Shaping a minibinder for a putative gamma-glutamylcyclotransferase

The target, a putative gamma-glutamylcyclotransferase from Alphaproteobacteria, or possibly one domain of it: MNLKMEEVETKTLFFYGTLRDERVREIVIGDHIKQFNLIDGYLIGYKLHRVKNANYPLILRDPSSKVKICGLIAMGLDEKIVRILDIFEGKNYSRAEVVAFQAFDDTEVMSEIYMPKGSLQYSEEWIYEDWYRHEREFFFQYDFGIEGVRSPD

The 70-residue starting binder: MDYYVQLFIALLNHLKLQNREDLEDFSRAYLEELGQGDLTPEARAEVLRIIDRIRALFRAGIVPEHLTAQ

A model of the two together, with the target as the first chain:
């Protein structure tokens, strides 16, 4: 007798860092990217910093901040995609619940983000547009071993 | 190349594993939790071959920096 599962639980994540980039998602998620929705969104009460000696960020709570941390709300992520993302983020990060806001109408969306677990060292503020323009090609070379991924100007 | 072999290599390069224990943890997660049911026998064999190659590097005191398929 097979136990039948009627509902498939999905998750909503907020992508604040390198997963904002379509090419990063293509490498990490692949064909699964067609199975969920991406919506522009933001967080309030957080700050982004560069992981020391790396080309990707970490996020920290900053309750007094009014700055919008822009990113993508990924809705409808199935268990397989979340497992892939957990592996991609590695042992230094874990998922934590947050309230994200849709950029279009400021509607609240319960989401999760990858938060650093421990004492990861960080340095200057991380700005996605600066990474996209100046660090993206090196990130692909260093983190994925892929050359020639240029950012258009 | 099979997508799941390419994904394994990309994740391995991204994680920058420094020792045998981390390799075994990652490999177990990939093969037993992520790749179960999705890997063809050929793709699984290729992933296992890559793992064995990296094990040999760690035994030799070499930390791999970048990997390519074949």
């Amino acid at each position: 007798m097979n136990l039948k599962m009627e509902e498939v639980e999905t998750k909503t994540l907020f992508f604040y860092g390198t997963l904002r980039d379509e090419r990063v998602r293509e490498i990490v998620i692949g064909d699964h990217i067609k199975q969920f929705n991406l919506i522009d969104g933001y967080l309030i009460g957080y700050k982004l910093h560069r992981v020391k000696n790396a080309n990707y960020p970490l996020i920290l709570r900053d309750p007094s901040s009014k700055v919008k941390i822009c990113g993508l709300i990924a809705m409808g992520l199935d268990e397989k995609i979340v497992r892939i993302l957990d592996i991609f983020e590695g042992k230094n990060y874990s998922r934590a619940e947050v309230v994200a806001f849709q950029a279009f109408d400021d509607t609240e969306v319960m989401s999760e983000i990858y938060m650093p677990k421990g004492s990861l060292q960080y340095s200057e503020e991380w700005i996605y547009e600066d990474w996209y323009r100046h660090e993206r090609e090196f990130f692909f070379q260093y983190d994925f071993g892929i050359e020639g991924v240029r950012s258009p100007d | 190349m099979d997508y799941y072999v390419q994904l394994f290599i990309a994740l391995l390069n991204h994680l920058k594993l420094q020792n045998r224990e981390d390799l075994e943890d990652f490999s177990r997660a990939y093969l037993e939790e992520l790749g179960q049911g999705d890997l063809t026998p050929e793709a699984r064999a290729e992933v296992l071959r890559i793992i064995d190659r990296i094990r040999a590097l760690f035994r030799a005191g070499i930390v791999p920096e970048h990997l390519t398929a074949q």

The site is largely helical, with hydrophobic V28, I84, I87, F88 and F144 alongside charged K80, R83, K91 and D143. The binder meets it with two helices and nearby loops. Plausible as they may look, all the structures and binding effects here are computed, not measured.

Each step makes two replacements in the template, the best design so far, and is judged against it. Binder residues go by position, and names such as F88 belong to the target.

Q: In the first helix, H at position 14 hydrogen-bonds to D143 and the F88 backbone and touches F144. In the second, L at 34 rests on K80, I84 and I87. Could H to K at position 14, with L to F at 34, boost predicted affinity?

A: No, it likely reduces binding. No reliable pose emerges, so the blame is hard to place.

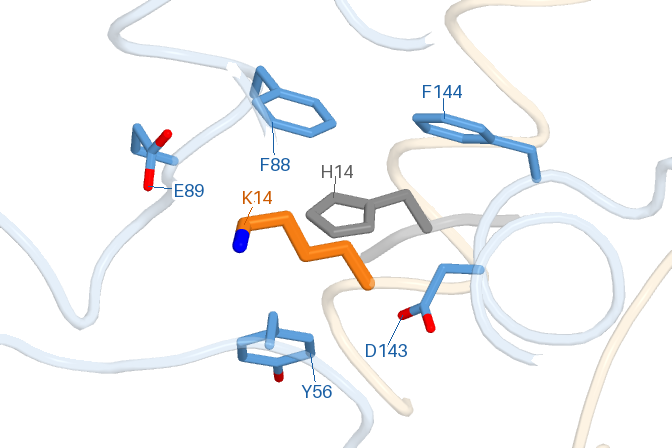
H to K at position 14 near F88, D143 and F144, with old side chains gray, new ones orange and target residues blue. The close-ups each come from a single predicted structure, whose polar contacts are dashed; the text goes by what most predictions agree on, which may be fewer bonds.

Q: L at position 11, in the first helix, touches F88, and F at 26, in the second, touches I87. Does L to V at position 11, with F to Y at 26, damage modelled binding?

A: It does, badly, and the pose is uncertain. Valine may be too short, and tyrosine may bring a hydroxyl onto a greasy surface.

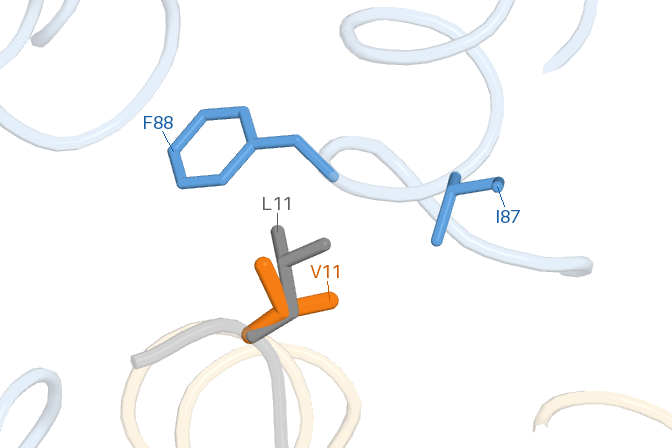
L to V at position 11 near I87 and F88, with the variant laid onto the earlier pose.

Q: The loop K at position 16 lies on Y142 and hydrogen-bonds to its backbone. How does K to R at position 16, with L to K at 11 beside F88, change predicted binding?

A: It erodes it sharply, leaving no dependable pose. Burying a charge against F88 is a plausible cause.

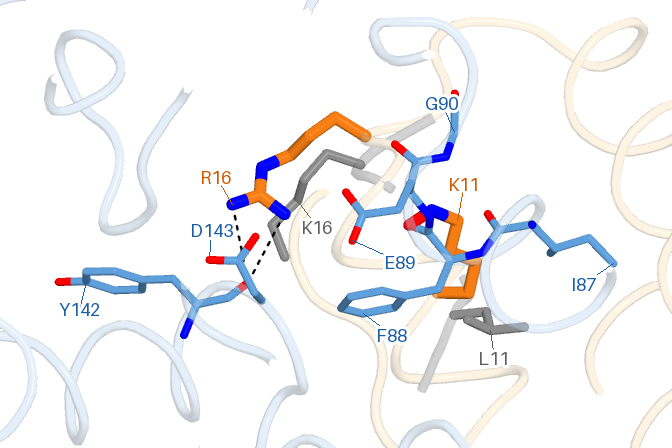
L to K at position 11 and K to R at 16, near F88 and Y142.

Q: D at position 22 in the second helix and D at 38 in a loop form salt bridges with K91 and K80, respectively. Could D to M at position 22 and D to W at 38 boost expected binding?

A: No, they likely reduce it. The pose is unresolved, but neither new side chain can form a salt bridge.

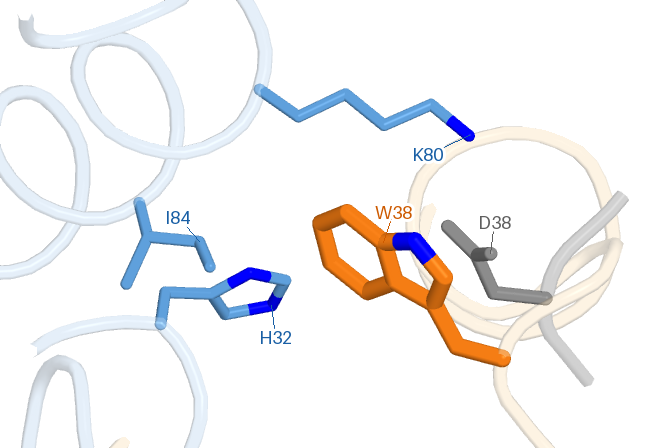
D to W at position 38 near H32, K80 and I84.

Q: The leucines at positions 11 and 34 cover F88, I84 and I87 between them. Does L to N at position 11, with L to D at 34, damage predicted binding?

A: It does, severely, and no trustworthy pose remains. Small polar groups probably make poor cover for hydrophobic residues.

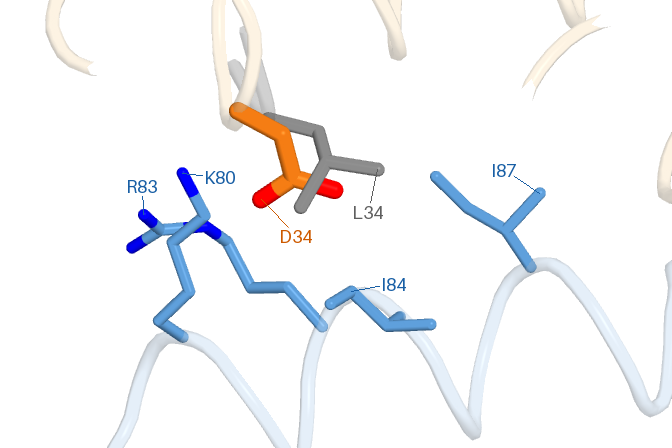
L to D at position 34 near K80, I84 and I87, with the variant laid onto the earlier pose.

Q: L at position 11 touches only F88, while E at 33, in the second helix, hydrogen-bonds to R83 through its backbone. How do L to F at position 11 and E to V at 33 change modelled binding?

A: They boost it greatly, and this design becomes the template. The phenylalanine spans V28, I84, I87 and F88, the valine rests on R83 and I87, and E at 32 gains a salt bridge with R83. Fuller hydrophobic burial probably explains the gain, though the credit cannot be divided.

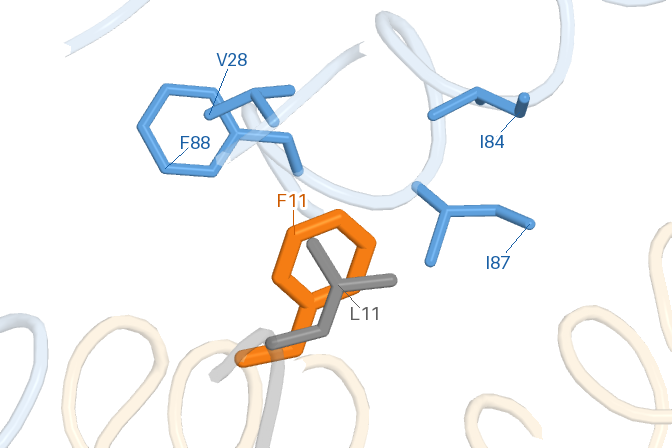
L to F at position 11 among V28, I84, I87 and F88.

Q: F at position 11 now covers that hydrophobic patch, and H at 14 touches Y56, F88 and D143. Could F to L at position 11, with H to K at 14, boost predicted affinity?

A: No, it likely reduces it a great deal. Leucine reaches only F88. Lysine hydrogen-bonds to the F88 and E89 backbones but loses histidine's side-chain hydrogen bond with D143. Either loss could matter.

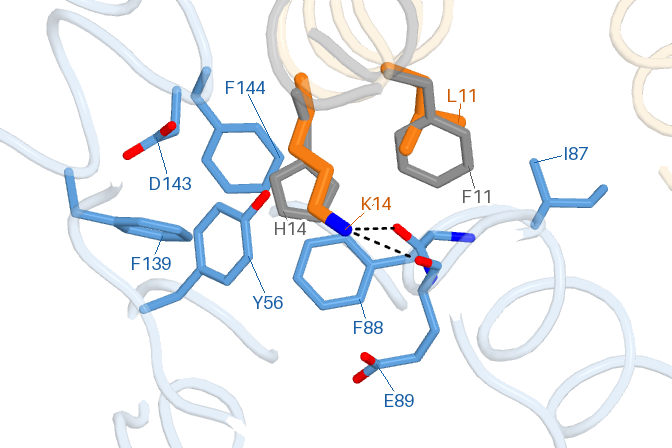
F to L at position 11 and H to K at 14, near F88, E89 and D143.

Q: A at position 10 sits on F144, next to the patch-covering F at 11. Do A to K at position 10 and F to H at 11 damage expected binding?

A: They do, heavily, with no convincing pose. Lysine may crowd F144, and histidine's ring may be too polar for the patch.

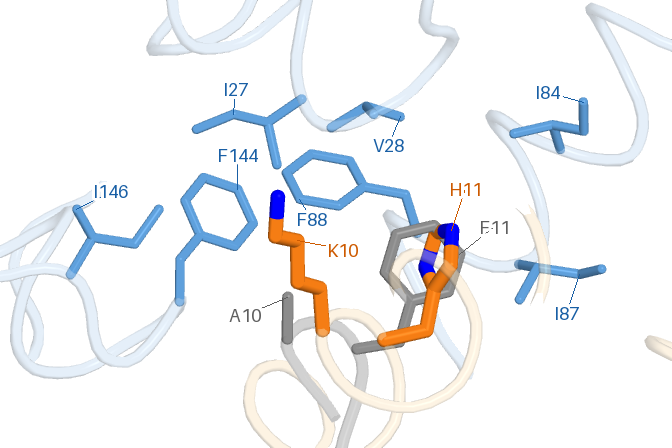
A to K at position 10 and F to H at 11, near V28, F88 and F144.

Q: The aspartates at positions 22 and 38 still pair with K91 and K80. How do D to W at position 22 and D to Y at 38 change predicted binding?

A: They erode it greatly. The binder shifts, with tryptophan against K91 and tyrosine against D31 and H32. These contacts apparently fail to repay the lost salt bridges.

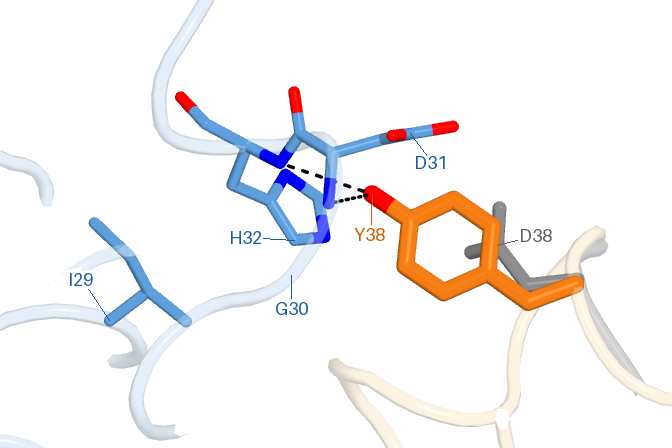
D to Y at position 38 near D31 and H32, with the old binder laid onto the new pose.

Q: H at position 14 links F88 and D143, and A at 29, in the second helix, touches I87. Could H to V at position 14, with A to M at 29, boost modelled binding?

A: No, it likely cuts it sharply, and the pose is in doubt. Valine's side chain cannot hydrogen-bond, and methionine may not fit.

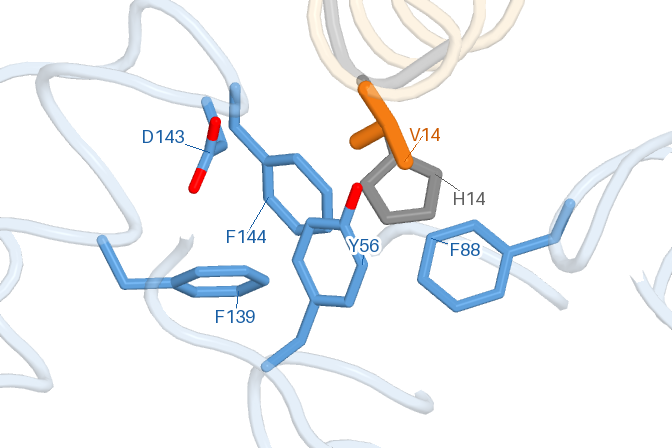
H to V at position 14 near F88, D143 and F144.

Q: L at position 15, in the first helix, grazes I87 through G90, and Y at 30, in the second, brushes I87. Do L to N at position 15 and Y to F at 30 damage predicted binding?

A: They do; binding suffers. Phenylalanine stays peripheral. Asparagine hydrogen-bonds to the I87 and F88 backbones, but H at 14 loses its bonds to the F88 and D143 backbones, perhaps a poor trade.

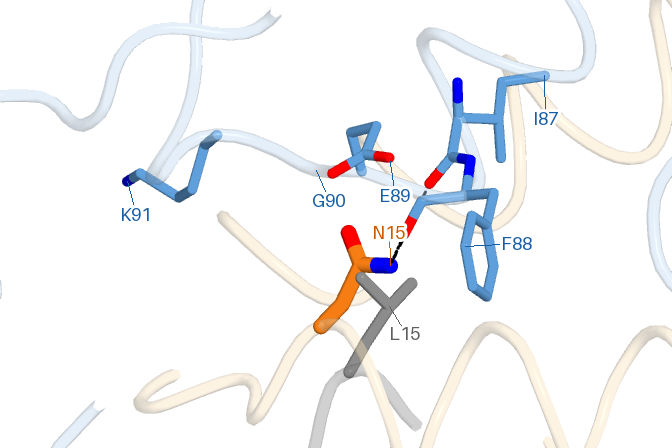
L to N at position 15 near I87, F88 and E89.

Q: N at position 13, in the first helix, touches D143, while F at 11 spans V28, I84, I87 and F88. How do F to W at position 11 and N to S at 13 change expected binding?

A: They erode it steeply, and no credible pose is found. Tryptophan may overfill the space, though serine could also contribute.

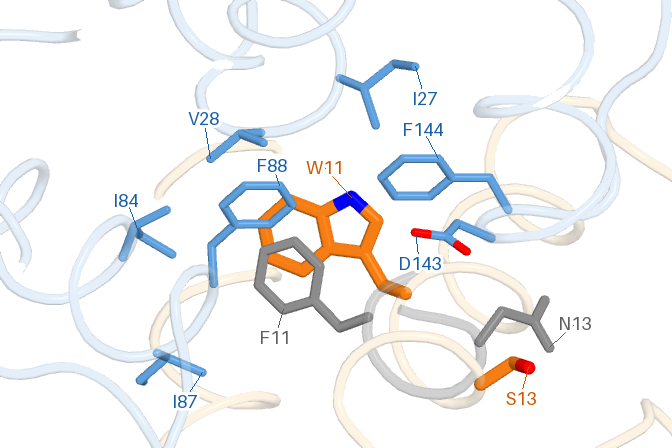
F to W at position 11 and N to S at 13, near I84, F88 and D143.

Q: Y at position 30 brushes I87, and the loop H at 66 skims Q141 and G145. Could Y to N at position 30, with H to F at 66, boost predicted affinity?

A: No, it likely lowers it a lot. Phenylalanine meets G145, but asparagine makes no lasting contact, position 29 leaves I87, and the R83 salt bridge disappears. The tyrosine may have been bracing the second helix.

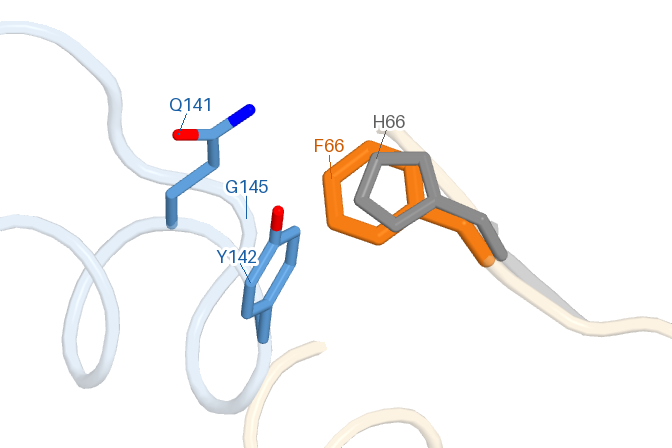
H to F at position 66 near Q141, Y142 and G145.

Q: E at position 32, in the second helix, pairs with R83, and F at 11 fills the hydrophobic patch. Do F to L at position 11 and E to I at 32 damage modelled binding?

A: They do, badly. Without a reliable pose, thinner packing and the missing charge are both suspects.

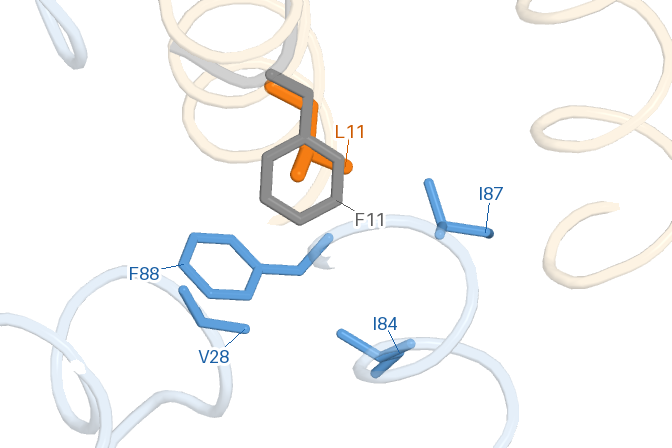
F to L at position 11 among V28, I84, I87 and F88.

Q: Y at position 3, early in the first helix, hydrogen-bonds to the I27 and G30 backbones, and V at 33 rests on R83 and I87. How do Y to W at position 3 and V to K at 33 change predicted binding?

A: They erode it severely, and the pose is unsettled. Tryptophan lacks tyrosine's hydroxyl, and R83 may repel the lysine.

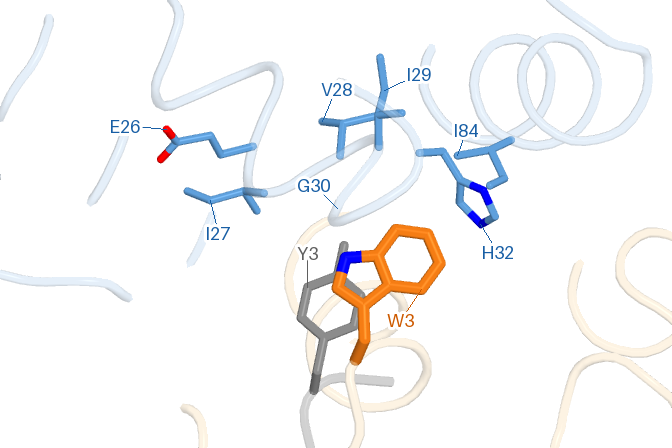
Y to W at position 3 near I27, V28 and G30.

Q: H at position 14 bonds with F88 and D143, and L at 34 touches I84. Could H to N at position 14, with L to W at 34, boost expected binding?

A: No, it likely reduces it greatly. Asparagine keeps the F88 backbone bond but lets go of D143, a probable cost. Tryptophan still touches only I84, and position 3 loses G30.

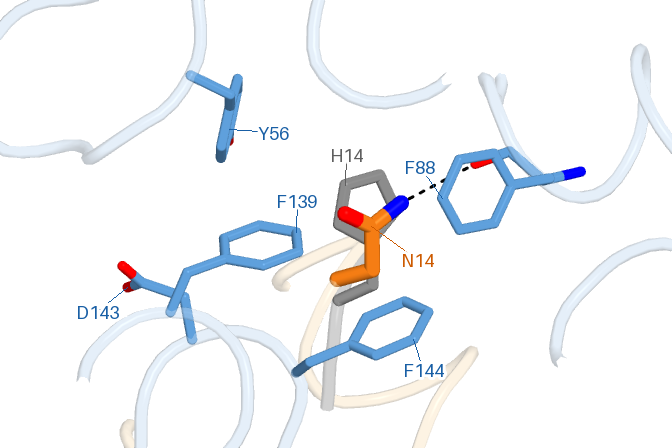
H to N at position 14 near F88, D143 and F144.

Q: L at position 34 lies on I84, and H at 66 has only glancing contact with Q141 and G145. Do L to F at position 34 and H to R at 66 damage predicted binding?

A: They don't; binding improves, and both replacements join the template. The binder shifts, phenylalanine settles on I29, G30 and H32, and arginine hydrogen-bonds to the Q141 backbone. The tyrosines at positions 3 and 4 now bond to E26 and D31, but they did so in an earlier losing step too, so that alone cannot explain the gain. F at 34 also appeared in the first step, whose loss may reflect its lysine partner or the older template.

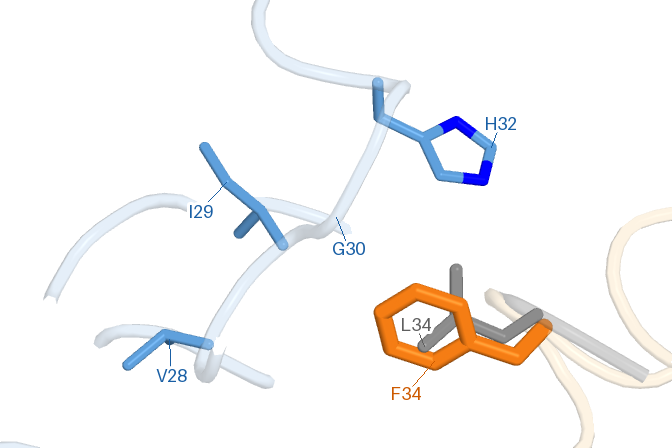
L to F at position 34 near I29, G30 and H32, with the old binder laid onto the new pose.

This last design is the best overall, with a confidently modelled interface and predicted binding far better than at the start. It carries L to F at position 11, E to V at 33, L to F at 34 and H to R at 66.

Its sequence: MDYYVQLFIAFLNHLKLQNREDLEDFSRAYLEVFGQGDLTPEARAEVLRIIDRIRALFRAGIVPERLTAQ

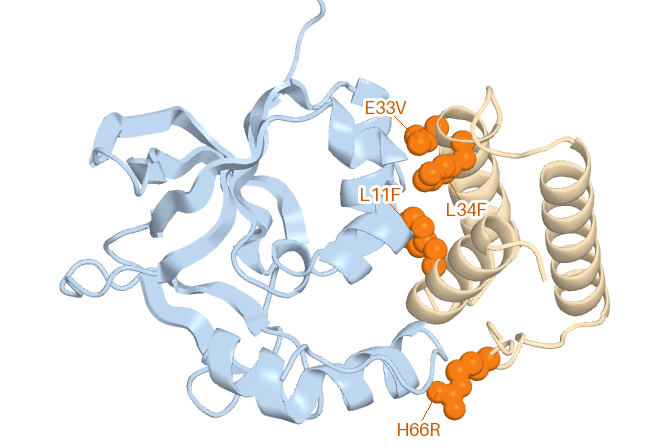
The final complex, target pale blue and binder pale orange, with side chains that differ from the start as orange spheres.

What does this target want? Replacements always came in pairs, so each preference is an inference. The predictions favor a hydrophobic center, with F at position 11 against I27, V28, I84 and F88, flanked by a small A at 10 and by F at 26. They favor H at 14, hydrogen-bonding to F88 and D143, and nonpolar V at 33 and F at 34 near H32. Around the rim they favor polar partners: tyrosines at 3 and 4 for E26 and D31, acids at 22 and 32 for K91 and R83, D at 38 for H32, and R at 66 for the Q141 backbone.

The predictions argue against smaller, polar or bulkier residues at position 11, against giving up the histidine at 14, and against trading the rim's acids for hydrophobic bulk.